# Fitting a minibinder to RodA, side chain by side chain

The target is the rod shape-determining protein RodA from Pseudomonadota, possibly just one domain of it: MSYVAEIFGLQTPTLKLLTLFIVFFGLYGCSQEKQPGLFFKNVKDGDVLSSPINLEFGVEGFELAPSGSIGERVGHHHLLVNCDSIMNGLVIPRDVNHIHFGNGETKGTIELEAGSYLLALQFADGTHRSFGEKMSESTEITVK

The starting binder has 63 residues: SIEEKLRNAKSDEEVERIAEEHQREKAKQTGKPPALVWVVDENYIIVELVWADGSEDKHQVDL

The site takes in the target's strand residues Ile99, His100 and Lys107 through Glu111, along with Pro52, Arg94 through Val96, Phe101 through Asn103 and Glu105 in its loops. The binder meets it with three strands and its second helix.

All structures here are computed, and each outcome reflects a model's assessment of the interface, with nothing measured. Every variant is compared with the parent sequence, the best binder up to that point.

## The strands and their neighbors

What does G54A do in the binder's third strand?

Result: The change is expected to hurt. Gly54 brushes the target's Arg94 and Asp95, while alanine brushes only Arg94. Such faint contacts explain little, though glycine may allow a backbone shape that alanine resists.

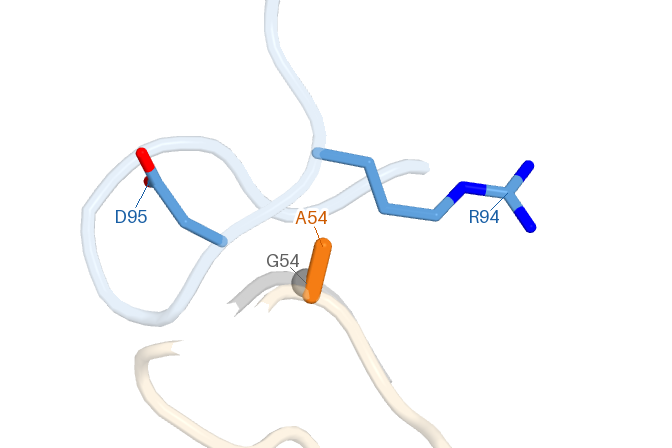
G54A near the target's Arg94 and Asp95, with the old side chain in gray, the new one in orange and target residues in blue. Here and below, any dashes link polar atoms that lie close in one sampled model; the text follows the consensus of the predictions, so the two can differ.

How does V39Y fare in the first strand?

Result: It is predicted to destabilize the complex severely. Val39 rests against the target's Glu105 and Lys107, but with tyrosine the model finds no reliable placement for the binder. The ring may be too bulky for this spot.

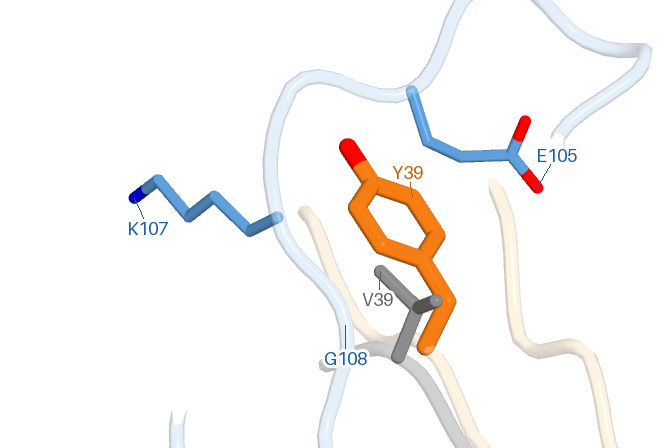
V39Y beside the target's Glu105, Lys107 and Gly108.

What about V37L, in the same strand?

Result: This variant is expected to hurt binding. Val37 nestles against the target's Ile99, Phe101 and Ile110. Leucine keeps only Phe101, although the binder's Val50 gains contact with target Val96. Both side chains are hydrophobic, so the difference probably lies in valine's compact, strand-friendly shape.

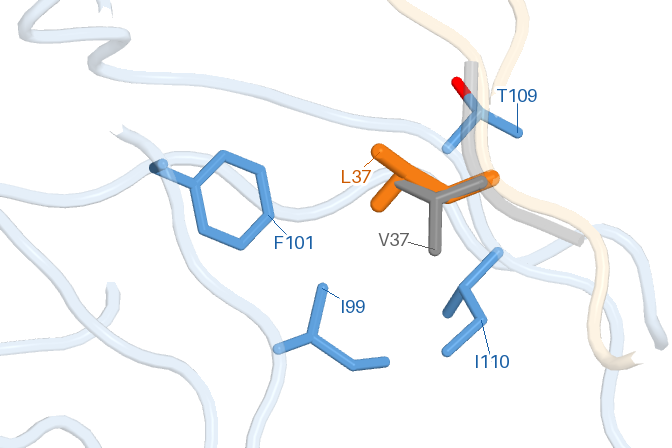
V37L with the target's Ile99, Phe101 and Ile110.

What happens with E16L in the second helix?

Result: The model predicts a less stable complex. Leucine removes a negative charge near the target's Glu111 but gives up Glu16's contact with target Pro52, and the binder's Glu20 stops leaning on Glu111. New contacts elsewhere, including a salt bridge from binder Lys58 to target Glu105, apparently fail to compensate.

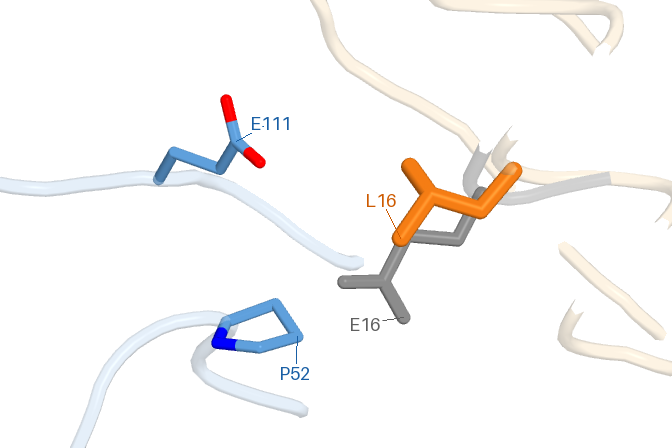
E16L near the target's Pro52 and Glu111.

How does the first strand take V37N?

Result: The change is expected to hurt badly. Valine's fit against the target's Ile99, Phe101 and Ile110 gives way to an uncertain binding arrangement. Asparagine is similar in size, but its polar amide is probably a poor match for this oily patch.

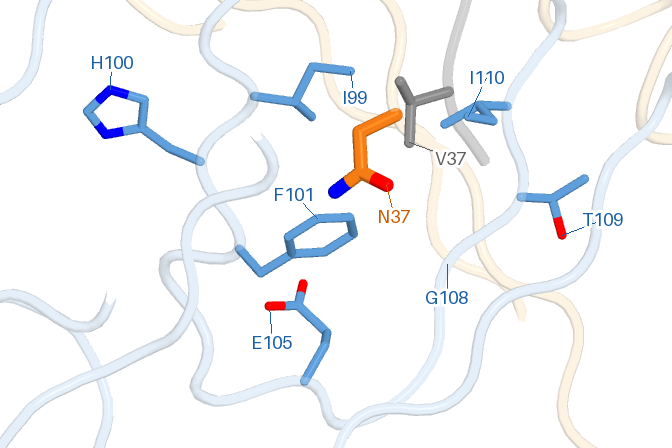
V37N among the target's Ile99, Phe101 and Ile110.

What does D53Q do in a binder loop?

Result: A large destabilization is predicted. Asp53 has no consistent contact with the target, yet the variant cannot be placed with confidence. The contacts offer no explanation; perhaps aspartate supports the binder's own turn.

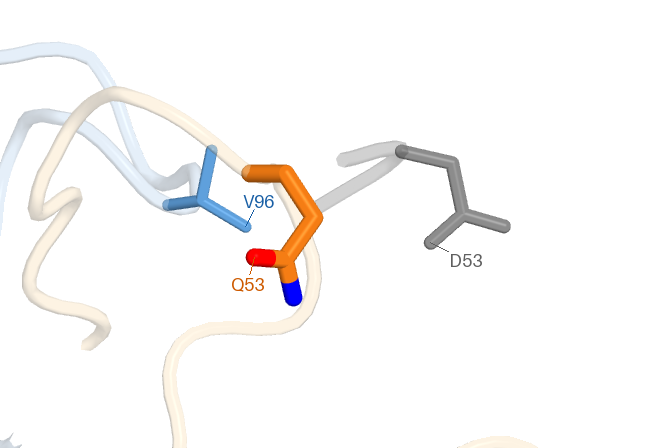
D53Q near the target's Val96, with the variant overlaid on the parent's pose.

What follows from pairing W38Q in the first strand with K58V in the third?

Result: Together they are expected to hurt greatly, and the binder's position becomes uncertain. In the parent, Trp38 lies against the target's Pro52, Thr109 and Glu111 and shares a backbone hydrogen bond with Thr109, while Lys58 only grazes target Asn103. Losing the broad ring is a plausible cause, but neither change is tested alone.

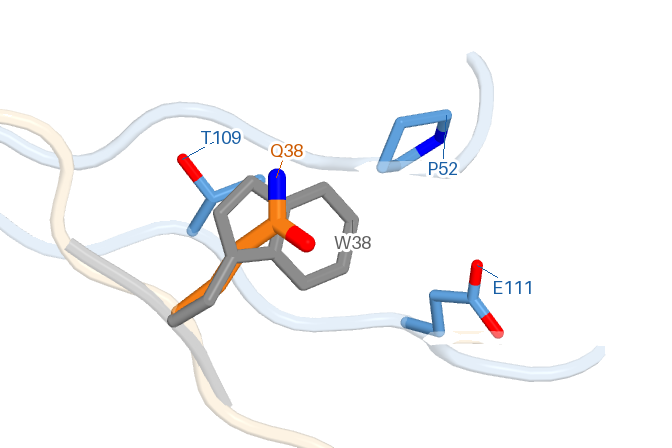
W38Q at the target's Pro52, Thr109 and Glu111, with the variant overlaid on the parent's pose.

## The helix and the face of the sheet

How does Q23K play out in the second helix?

Result: It is predicted to stabilize the complex. Gln23 hardly reaches the target's Glu111, whereas lysine forms a salt bridge with it. The binder's Glu16 also no longer sits close to that like charge, and Glu20 stops pressing against it. Better charge matching is the likely benefit, and this variant becomes the parent sequence.

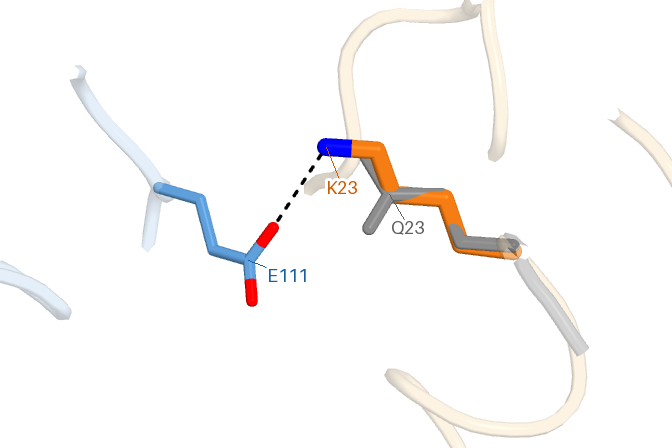
Q23K beside the target's Glu111.

What about V50K in the second strand?

Result: Predicted binding is essentially unchanged, so the parent stays. Lysine keeps valine's contact with the target's Asp95, hydrogen bonds to its backbone and reaches target Val96. The binder's Tyr44 gains contacts with target Asn103 and Glu105, but its Ala35 loses Val96. Gains and losses may simply cancel.

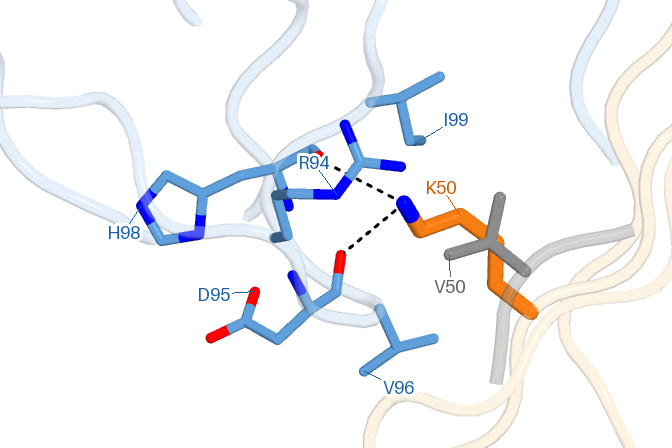
V50K near the target's Arg94, Asp95 and Val96.

What happens when V37Y joins W38Q in the first strand?

Result: The pair is predicted to destabilize the complex sharply. No dependable pose remains to replace Val37's hydrophobic contacts or Trp38's hold around the target's Thr109. Tyrosine may crowd its patch while glutamine covers too little, but their effects cannot be separated.

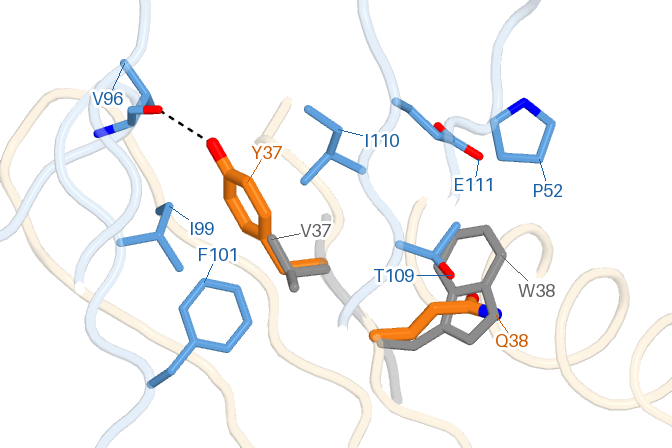
V37Y and W38Q opposite the target's Pro52, Ile99, Phe101, Thr109 and Ile110.

How does a binder loop respond to A52P?

Result: The change is expected to make little difference and is not kept. Alanine skims the target's Asp95 and Val96, while proline settles against Val96. The loop seems to accept the rigid ring without profiting from it.

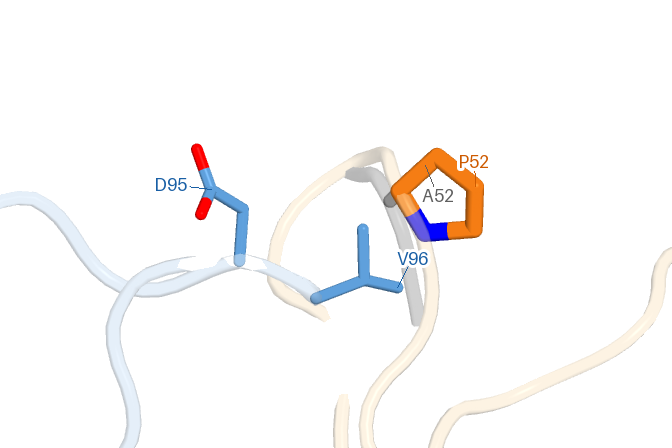
A52P beside the target's Asp95 and Val96.

What do V37E and K58G do together in the first and third strands?

Result: They are expected to hurt substantially, leaving no convincing pose. Glutamate brings a charge where Val37 meets the target's hydrophobic patch, and glycine replaces a lysine that lightly touches target Asn103. Burying a charge is costly, and glycine can loosen a strand, so either could contribute.

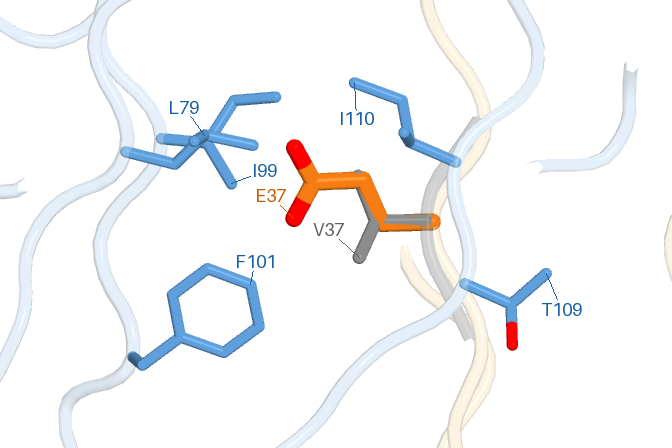
V37E near the target's Ile99, Phe101 and Ile110, with the variant overlaid on the parent's pose.

## Around Glu105, Glu111 and the target's loops

What is the effect of I46K in the second strand?

Result: A more stable complex is predicted. Ile46 merely rests against the target's Glu105, while lysine forms a salt bridge with it, and the binder's Tyr44 adds a hydrogen bond to the same residue. Polar partners appear to suit this acid better, and the change joins the parent sequence.

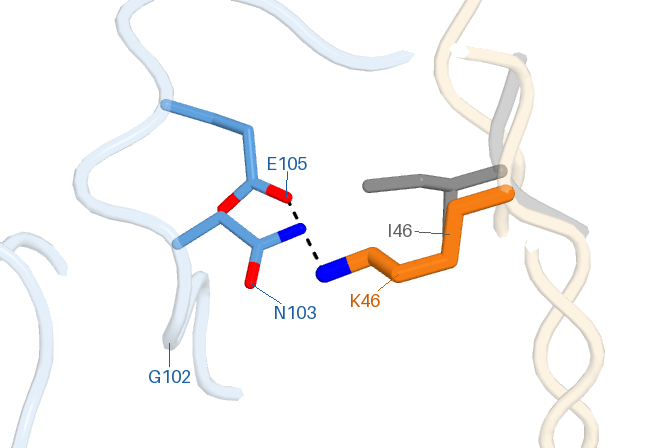
I46K with the target's Gly102, Asn103 and Glu105.

How do E20M in the helix and L36I in the first strand fare?

Result: The combination is expected to help, and both changes are carried forward. Methionine lies against the target's Glu111, where Glu20 had placed a like charge. Leu36's packing and backbone hydrogen bond with Glu111 give way to isoleucine's light contacts with target Thr109, Ile110 and Glu111. Relief of repulsion is a reasonable guess, though neither change can take the credit alone.

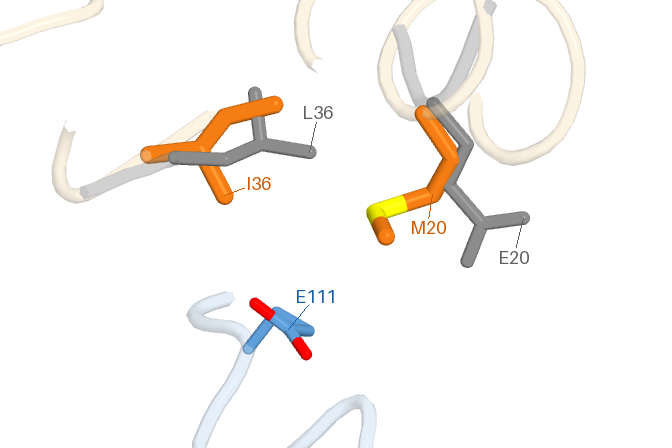
E20M and L36I around the target's Glu111.

What does K46A do in the second strand?

Result: This change is predicted to destabilize the complex. The salt bridge to the target's Glu105 disappears, and alanine makes no lasting contact in its place. With lysine outranking both isoleucine and alanine, the positive charge probably matters here.

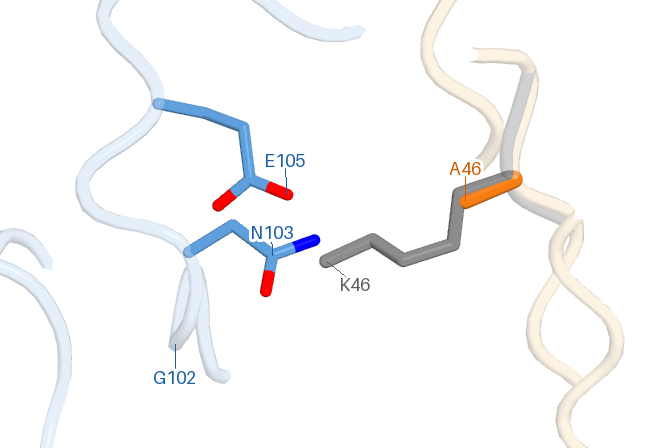
K46A near the target's Asn103 and Glu105.

What about Q60H in the third strand?

Result: The expected effect is roughly neutral, and the parent is retained. Glutamine's hydrogen bond to the target's Asn103 fades to a glancing contact with histidine, suggesting that this bond contributes little.

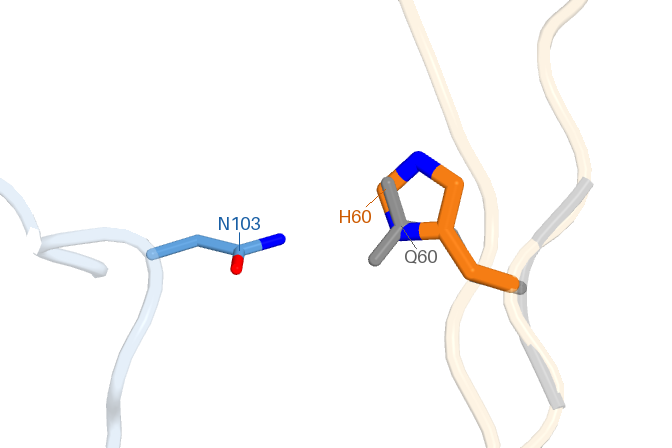
Q60H beside the target's Asn103.

How does E56H fare in the same strand?

Result: Predicted stability holds about level, so Glu56 stays. Its salt bridge with the target's Arg94 is exchanged for a hydrogen bond and packing from histidine, which seem to serve about as well.

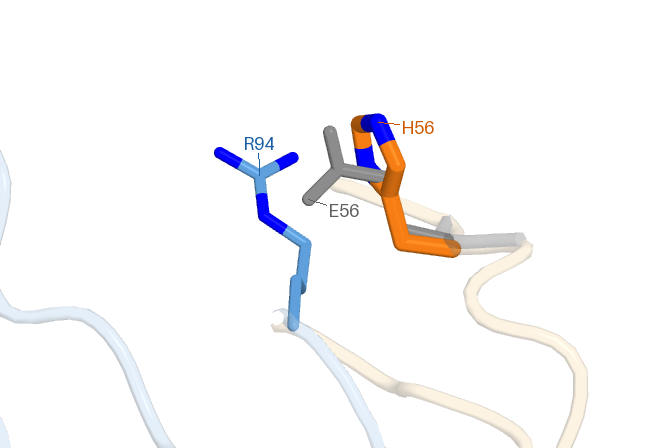
E56H beside the target's Arg94.

What comes of combining I36V and V39A in the first strand?

Result: The variant is expected to hurt considerably. Val36 regains the packing and backbone hydrogen bond with the target's Glu111 that Ile36 lacks. However, Val39 sits against target Phe101 and Glu105 in this parent, and alanine only skims Glu105, Lys107 and Gly108. That lost packing is the likelier cause, though the changes are not separated.

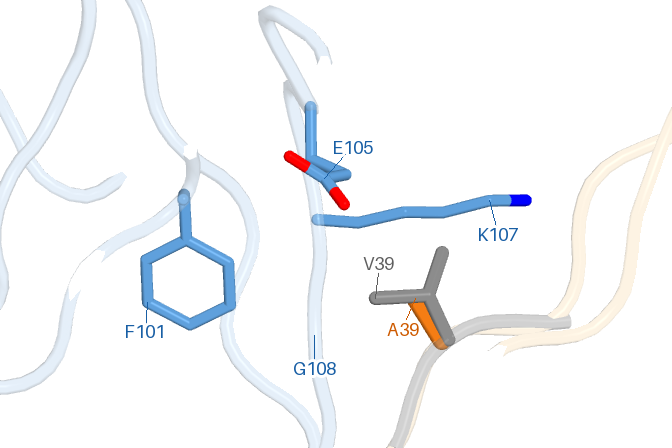
V39A with the target's Phe101, Glu105, Lys107 and Gly108.

## The whole interface

The best design carries E20M, Q23K, L36I and I46K, and is predicted to bind far better than the starting sequence, with a confidently modelled interface: SIEEKLRNAKSDEEVERIAMEHKREKAKQTGKPPAIVWVVDENYIKVELVWADGSEDKHQVDL

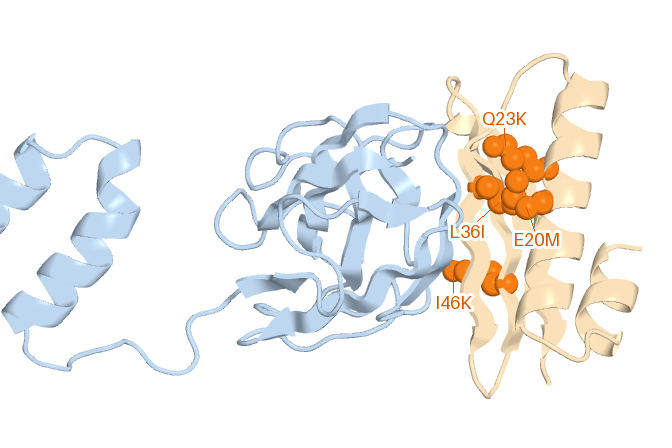
The final complex, with the target in pale blue, the binder in pale orange and the changed side chains as orange spheres.

The predictions favor a binder whose first strand carries the interface, with backbone hydrogen bonds from Trp38 to the target's Thr109 and from Val40 to its Lys107. Binder position 37 wants a compact hydrophobic valine against the target's Ile99, Phe101 and Ile110. Valine also suits position 39, and tryptophan at 38 appears worth keeping, although it was only replaced alongside other changes.

Around that core, the model prefers lysines at binder positions 23 and 46, facing the target's Glu111 and Glu105. It also favors Met20 paired with Ile36, which removes an acid near Glu111. Binder positions 50, 52, 56 and 60 tolerate the alternatives tried.

The predictions argue against polar or larger side chains at binder position 37, a bulky ring at 39 and probably a very small side chain there too. They also favor leaving the binder's Glu16, Asp53 and Gly54 in place, even though the last two make little contact with the target.